A minibinder for NADH ubiquinone oxidoreductase, mutant by mutant

The target sequence came from the NADH ubiquinone oxidoreductase of Rhodobacterales: MRVILPLLLSLAMSGPARPDPVPLDYDPPPLSAWSYVSDQVMGGVSEGGAAVDGDHLRLSGEVSTANRGGFIQTRVRLARRFPAGAAGLVIRVRGNGERYFVHLRTTGTVLPWQYYQAGFEAGTDWQVLRLPFTAFRPSGALLRAAPRPGTVTSVGFVAFGRDHRADLEAVWLGLYAEPDR

The starting binder was a three-helix design of 75 residues: GDEIIEAVTLLLEIIRAELLQMGPSPNSEMQERYIEILEEALKKFKANPNDKKARRILKKAKTNYKLVLKVIADQ

A model of the two together, with the target as the first chain:
């Protein structure tokens, strides 16, 4: 008797005030398609690498701002465009307590310093994060304020901007949409 | 003048204007290094138009300039 009454009141009183985000049917490129890049392509001196580690990627090394550098990353070019209704990325991460970034490049990010960036902290326990496209910031004034999903051409995991030891375990799981607006 | 030299010169003007607007950052280091690479390539190309490395760098920069213009126009 008691269980029925609380259940009915819960249904009657709670319309979906804040329903959960909806996973989209989008498969990221395989882990083998990701490529390591460092600031050495620009004359920097950061050292590191990226590898497939089971069901995720591991990005590790020493990030140095010396010689006008300051990054290591692993990134993948998309085989399929994001659907227009995509609201953001779903990632699963853990690391060494440092701050890391997701970079997006788009058809509008032509020059090497042009990207969209959203940061996250990578603690020692696995966590699943949603990164909405509205949280990404353009790297410069020639870009739109936020990336448009249909224009995204690549996704990257990046250690950036200061001297530190990078050790990030990460995987891009897919995309989500906001529930009915 | 040479279409490549003109395109790269205009690209450099765009990049310098953005650099002034942004101020110091890790991105400004990348912008400054890109400017230096193009300026060196322009110097070498003007001295020897058959310099293959300089020509390759400038041709890619001209392509980037055209893409930057298209992106600006589409906004």
């Amino acid at each position: 008797m008691r269980v029925i009454l609380p259940l009915l009141l819960s249904l009657a009183m709670s319309g979906p005030a804040r329903p959960d985000p909806v996973p989209l049917d989008y498969d990221p490129p395989p882990l083998s398609a990701w490529s390591y890049v460092s600031d050495q392509v620009m004359g920097g001196v950061s050292e590191g690498g990226a590898a497939v580690d089971g069901d995720h990627l591991r990005l590790s090394g020493e990030v140095s701002t010396a010689n006008r550098g300051g990054f290591i990353q692993t990134r993948v070019r998309l085989a399929r465009r994001f659907p227009a209704g995509a609201a953001g990325l779903v990632i699963r991460v853990r690391g060494n307590g440092e701050r890391y970034f997701v970079h997006l490049r788009t058809t509008g990010t032509v020059l090497p310093w042009q990207y969209y960036q959203a940061g996250f902290e990578a603690g020692t326990d696995w966590q699943v994060l949603r990164l909405p496209f509205t949280a990404f910031r353009p790297s410069g004034a020639l870009l739109r304020a936020a990336p448009r999903p249909g224009t995204v051409t690549s996704v990257g995991f990046v250690a950036f901007g200061r001297d530190h030891r990078a050790d990030l375990e990460a995987v891009w799981l897919g995309l989500y949409a906001e529930p009915d607006r | 003048g040479d279409e490549i030299i003109e395109a790269v010169t205009l690209l450099l003007e765009i990049i310098r204007a953005e650099l002034l607007q942004m101020g110091p950052s890790p991105n400004s280091e990348m912008q400054e290094r890109y400017i230096e690479i193009l300026e060196e390539a322009l110097k070498k190309f003007k001295a020897n138009p058959n310099d293959k490395k300089a020509r390759r760098i400038l041709k890619k920069a001209k392509t980037n300039y055209k893409l930057v213009l298209k992106v600006i126009a589409d906004q």

The site lay mostly in loops of the target. A hydrophobic stretch from Val110 to Trp113 was flanked by Met42 and Arg68 in one region and by Ala141, Leu142 and Arg144 in another. Every structure and every effect on binding described here was computed, not measured.

The first mutant combined glutamate 29 to aspartate, glutamine 31 to valine and valine 71 to glutamate, and was predicted to favor complex formation. Binder Glu71 kept the contact with target Gly108 and added a salt bridge to Arg144. The shorter Asp29 still touched target Arg68 but lost its salt bridge, while Val31 stayed against target Trp113. No one mutation could be credited, and all three passed into the parent, the design on which the next mutant was built.

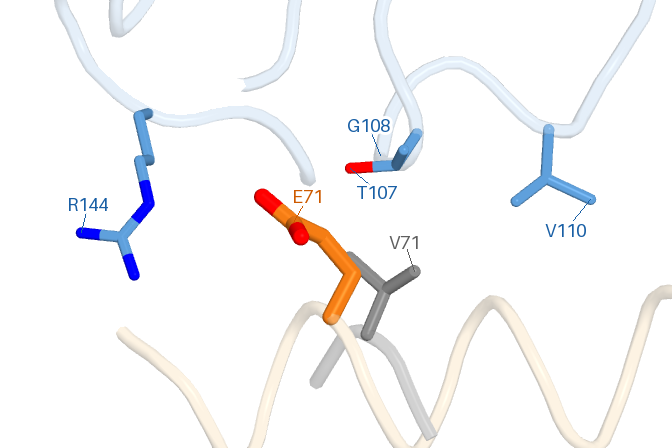
Valine 71 to glutamate, with the old side chain in gray, the new one in orange, and target residues including Gly108 and Arg144 in blue. These views use one predicted model apiece and draw its polar contacts as dashes; only those that persist from model to model count as bonds in the text.

Next came leucine 67 to valine, which helped predicted binding. The smaller side chain touched target Gly108 as well as Val110, perhaps letting the third helix settle differently. Binder Ile72 reached target Leu142, and salt bridges shifted: binder Asp29 and Asp74 gained them with target Arg68 and Arg148, while binder Glu36 and Glu71 lost theirs. This mutant became the parent.

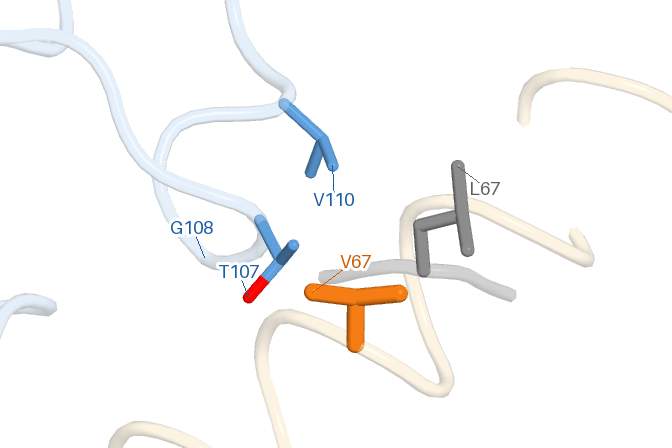
Leucine 67 to valine, beside target Thr107, Gly108 and Val110.

For the reversion of valine 31 to glutamine, the predicted change in binding was essentially none. Either side chain rested on target Trp113, which suggested that the first mutant had owed its gain to position 29, position 71 or both. The parent kept Val31.

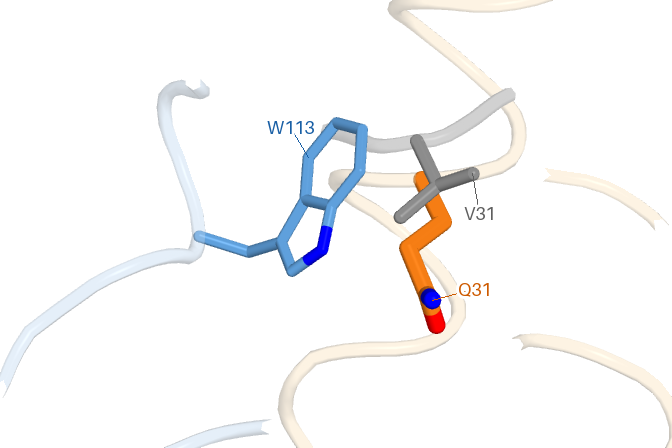
Valine 31 to glutamine, beside target Trp113.

Isoleucine 14 to leucine with aspartate 29 to glutamine was computed to favor the complex. Binder Leu14 touched target Leu142 as isoleucine had. Gln29 gave up the salt bridge to target Arg68, but this longer, neutral residue reached Met42 and hydrogen bonded to the backbone of Asn67 and Arg68. Binder Ser28 also gained a hydrogen bond to that arginine. The two mutations were never separated, and both entered the parent.

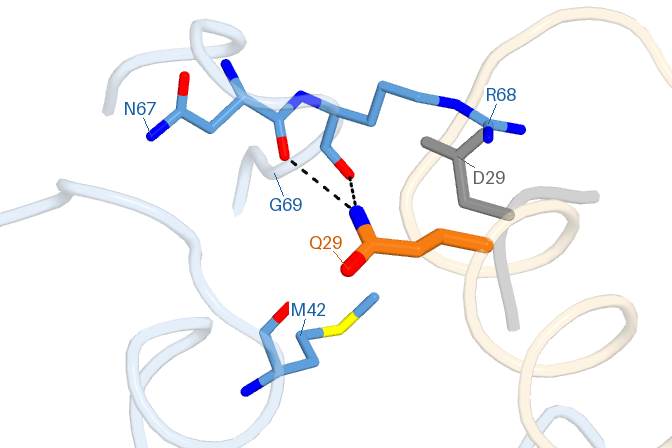
Aspartate 29 to glutamine, with target Met42, Asn67 and Arg68.

Then came glutamate 18 to isoleucine, valine 68 to leucine and glutamate 71 to methionine. Together they badly hurt predicted binding and were dropped. Binder Glu18 had hydrogen bonded to target Trp113 and the Ala141 backbone, which an isoleucine side chain cannot do. Met71 only grazed the target and lost the bond to the Arg144 backbone, while Leu68 traded target Leu142 for Val110. The missing hydrogen bonds were a plausible cause.

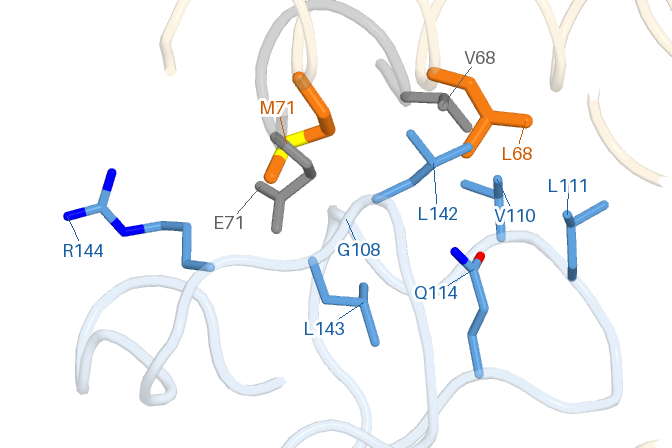
Glutamate 71 to methionine and valine 68 to leucine, with target Val110, Leu111, Leu142 and Arg144.

With isoleucine 15 to tryptophan, predicted binding went sharply downward. Isoleucine had touched only target Trp113, whereas the large ring also reached Leu111, Gln114 and Leu142. However, binder Glu18 lost its hydrogen bond to target Trp113, and binder Asn27 no longer lay against target Tyr115. The added bulk seemed to disturb better contacts than it made, so Ile15 stayed.

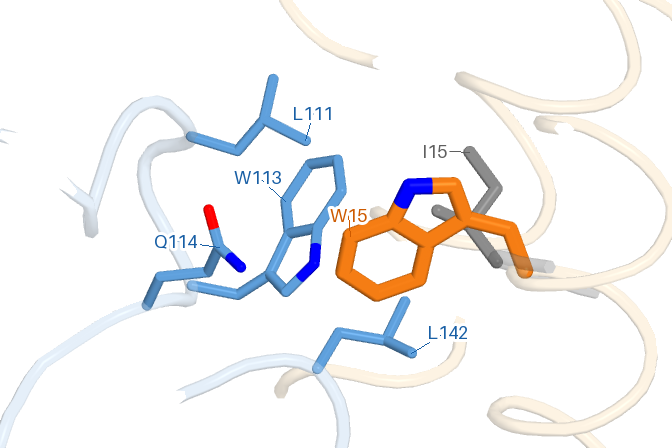
Isoleucine 15 to tryptophan, among target Leu111, Trp113, Gln114 and Leu142.

Glutamine 29 to arginine was predicted to leave complex formation about the same. Like glutamine, binder Arg29 lay along target Met42 and Arg68 and bonded to the backbone, now at Met42 and Asn67. Even a positive charge was apparently tolerated beside the target's arginine, but the parent was retained.

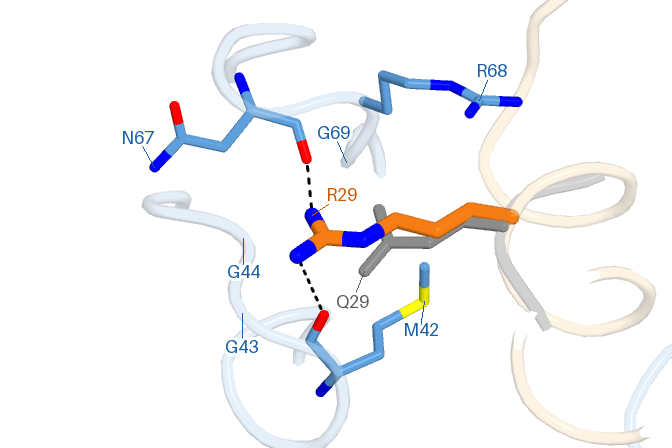
Glutamine 29 to arginine, near target Met42, Gly43, Asn67 and Arg68.

The next mutant paired methionine 30 to tyrosine with glutamine 75 to phenylalanine. It greatly weakened modelled binding and was set aside. Binder Tyr30 held on to target Met42 and Pro112 but lost Phe71 and Trp113. At the binder's tip, Phe75 leaned on target Arg144 in place of glutamine's hydrogen bonds to the Ala141 and Leu143 backbone. Either loss could have mattered.

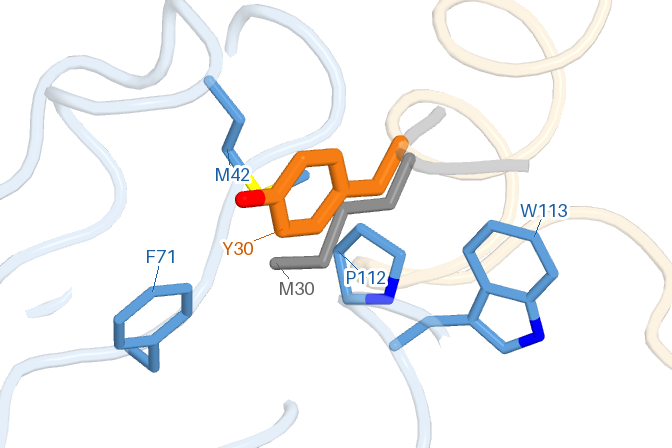
Methionine 30 to tyrosine, among target Met42, Phe71, Pro112 and Trp113.

For glutamate 71 to phenylalanine, the predicted direction was downward. The ring touched target Thr107, Gly108 and Arg144, but lost Leu143 and the hydrogen bond to the Arg144 backbone. Nearby, binder Asp74 lost its salt bridge and binder Gln75 its bond to target Ala141. Glutamate appeared to support a polar network at this end of the helix, and it was kept.

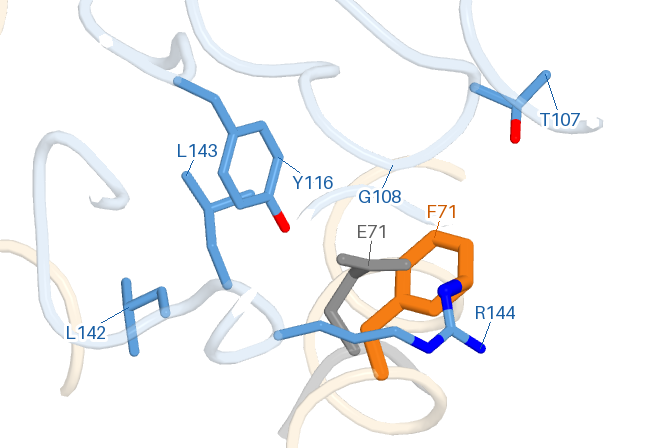
Glutamate 71 to phenylalanine, with target Thr107, Gly108, Leu143 and Arg144.

Serine 28 to alanine left computed complex formation largely unaffected. Removing the hydroxyl removed the hydrogen bond to target Arg68, and alanine found no lasting contact. That bond probably contributed little, as is common when water can take a partner's place. The parent did not change.

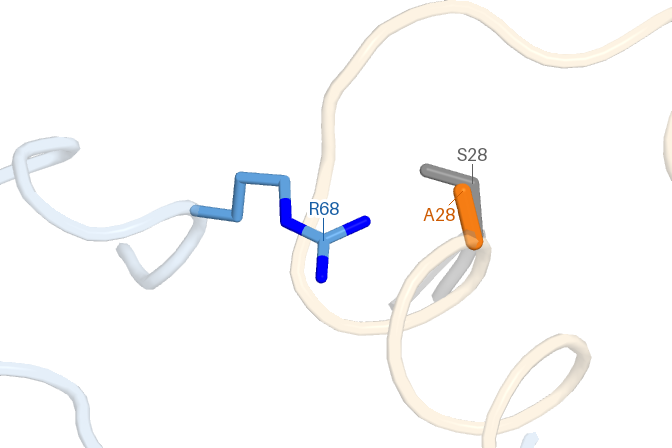
Serine 28 to alanine, beside target Arg68.

Methionine 30 to tryptophan followed, and made little difference to predicted binding. The ring lost target Phe71 but kept Met42, Pro112 and, unlike tyrosine, Trp113. Size alone was therefore unlikely to explain the result of the earlier Tyr30 mutant. The parent kept Met30.

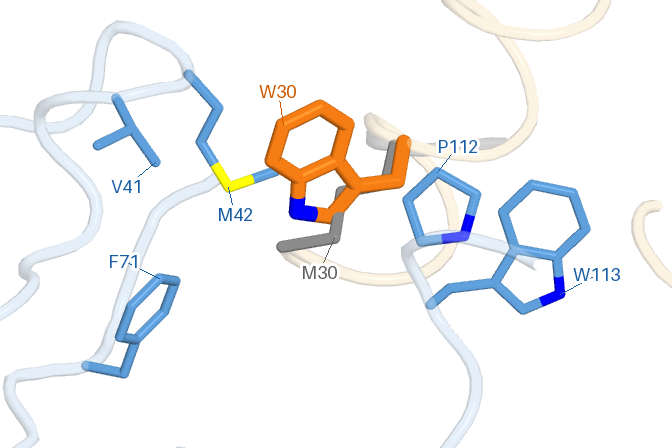
Methionine 30 to tryptophan, among target Met42, Phe71, Pro112 and Trp113.

With isoleucine 15 to leucine, glutamate 18 to isoleucine and glutamate 32 to aspartate, expected binding fell steeply. Binder Leu15 still touched target Trp113, but Ile18 again lacked glutamate's hydrogen bonds, and the shorter Asp32 lost the salt bridge to target Arg68. Binder Pro26 also slipped off target Met42, Gly69 and Gly70. This discarded mutant added to the suspicion on Ile18 without isolating it.

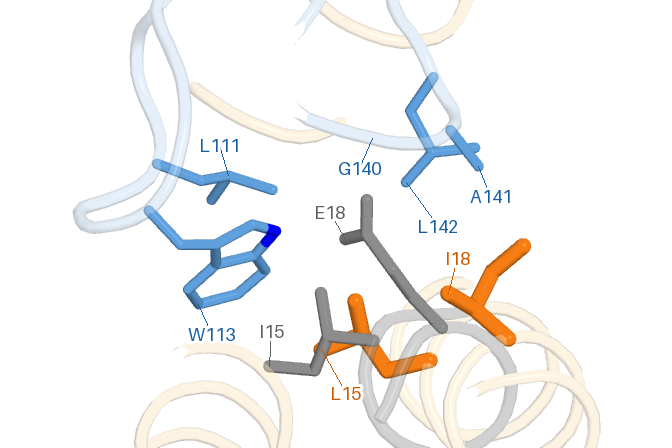
Glutamate 18 to isoleucine and isoleucine 15 to leucine, with target Trp113, Ala141 and Leu142.

Glutamine 29 to phenylalanine with asparagine 64 to leucine was predicted to leave the complex about as favorable as before. Binder Phe29 touched only target Arg68 and made no backbone bonds, while Leu64 reached target Leu111 as well as Val110. Either glutamine's bonds were dispensable or the two mutations offset each other. Neither was adopted.

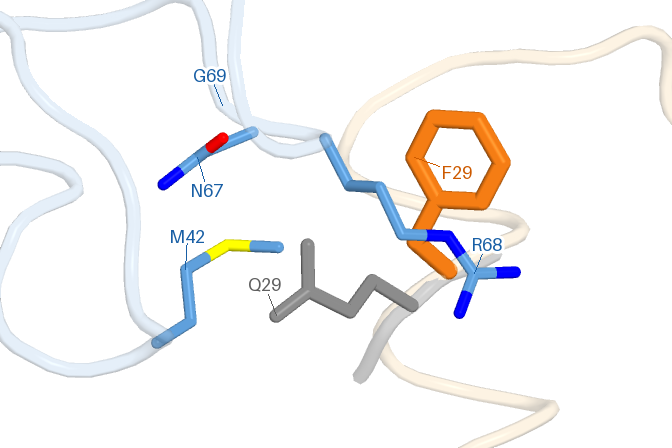
Glutamine 29 to phenylalanine, near target Met42, Asn67 and Arg68.

Another mutant brought together glutamine 29 to tyrosine, valine 31 to phenylalanine and glutamine 75 to tyrosine. It severely hurt predicted binding and was not kept. Binder Tyr29 lay on target Met42 and Arg68 without hydrogen bonds, Phe31 remained on target Trp113, and Tyr75 had no stable partner. Binder Pro26 lost contacts too. Since an aromatic residue at position 29 had just been tolerated, positions 31 and 75 were the likelier causes.

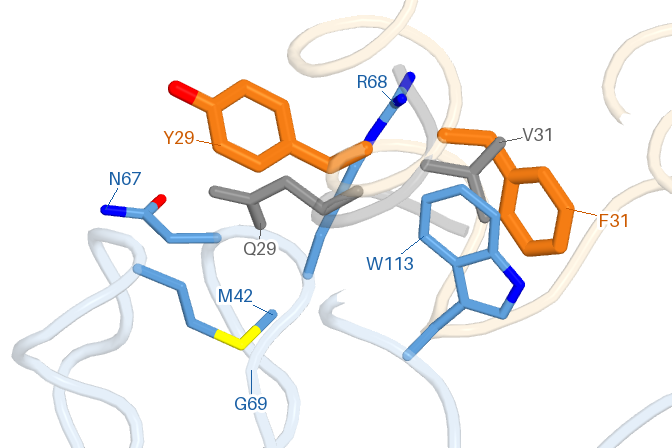
Glutamine 29 to tyrosine and valine 31 to phenylalanine, with target Met42, Arg68 and Trp113.

For serine 28 to threonine, glutamine 29 to aspartate and glutamate 71 to valine, modelled binding moved downward. Binder Thr28 let go of target Arg68, and Asp29 contacted only that arginine. Val71 touched just target Leu143, losing the Arg144 backbone bond, and binder Gln75 again lost its bond to target Ala141. The echo of the phenylalanine mutant at position 71 suggested a shared cause, though the other mutations may have contributed. The parent stood.

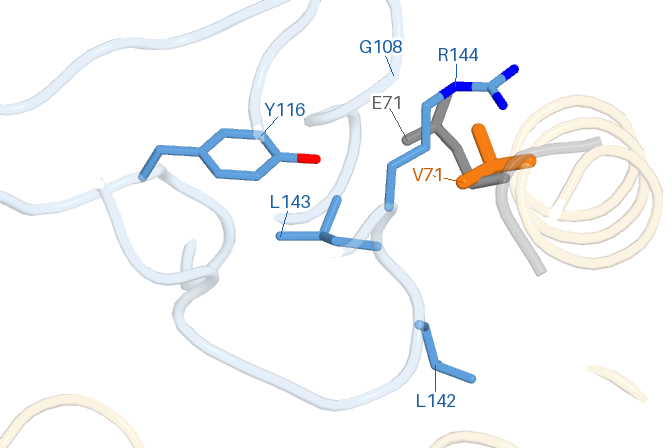
Glutamate 71 to valine, with target Gly108, Leu143 and Arg144.

Glutamate 18 to methionine with methionine 30 to isoleucine was predicted to strongly disfavor complex formation. In the parent, both positions had contacted target Trp113. The mutant could not be placed reliably on the target, so there were no new contacts to explain the drop, and it was discarded.

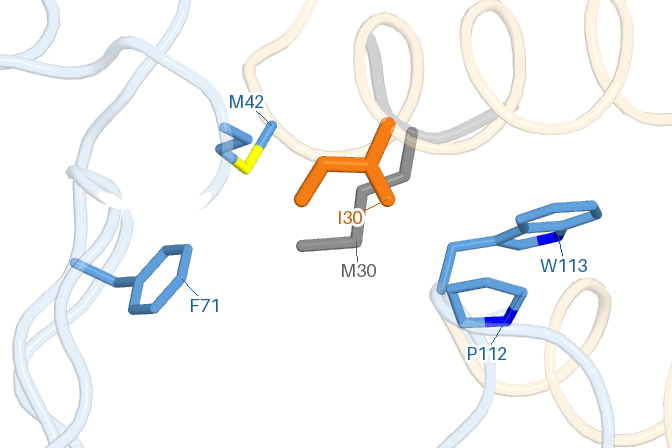
Methionine 30 to isoleucine, laid onto the parent's pose, with target Met42, Phe71, Pro112 and Trp113.

The best design was the fourth mutant, which differed from the start by Leu14, Gln29, Val31, Val67 and Glu71. Its interface was modelled with confidence, and its predicted binding was far better than that of the starting binder: GDEIIEAVTLLLELIRAELLQMGPSPNSQMVERYIEILEEALKKFKANPNDKKARRILKKAKTNYKVVLKEIADQ

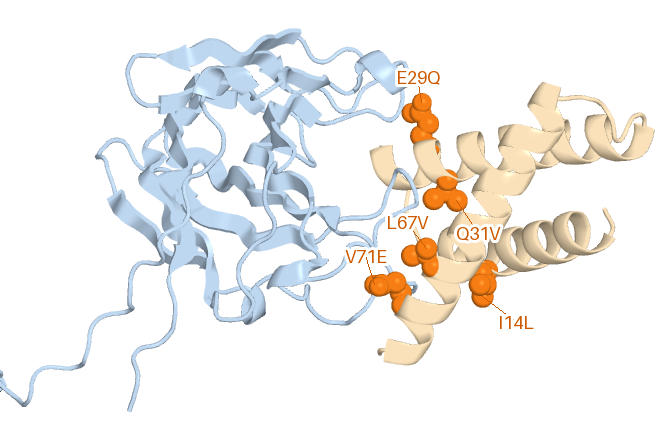
The final complex, with the target in pale blue, the binder in pale orange and the side chains that differ from the start as orange spheres.

Overall, the predictions favored a binder that covered the target's hydrophobic loop residues and hydrogen bonded to the backbone beside them. Binder Ile15, Met30, Val31 and Tyr34 surrounded target Trp113, binder Leu14, Val68 and Ile72 covered target Leu142, and valine suited position 67 better than leucine against target Gly108 and Val110. The favored polar residues were binder Glu18, bonded to target Trp113 and Ala141, and binder Glu71 and Gln75, bonded to the target backbone from Ala141 to Arg144. Of these, only Glu71 was tested alone.

Near target Arg68 the predictions were more forgiving, accepting alanine at binder position 28 and arginine at 29, and neighboring position 30 took tryptophan as well as methionine. They argued against tryptophan at position 15, and against trading the hydrogen bonds at positions 18, 71 and 75 for hydrophobic or aromatic bulk.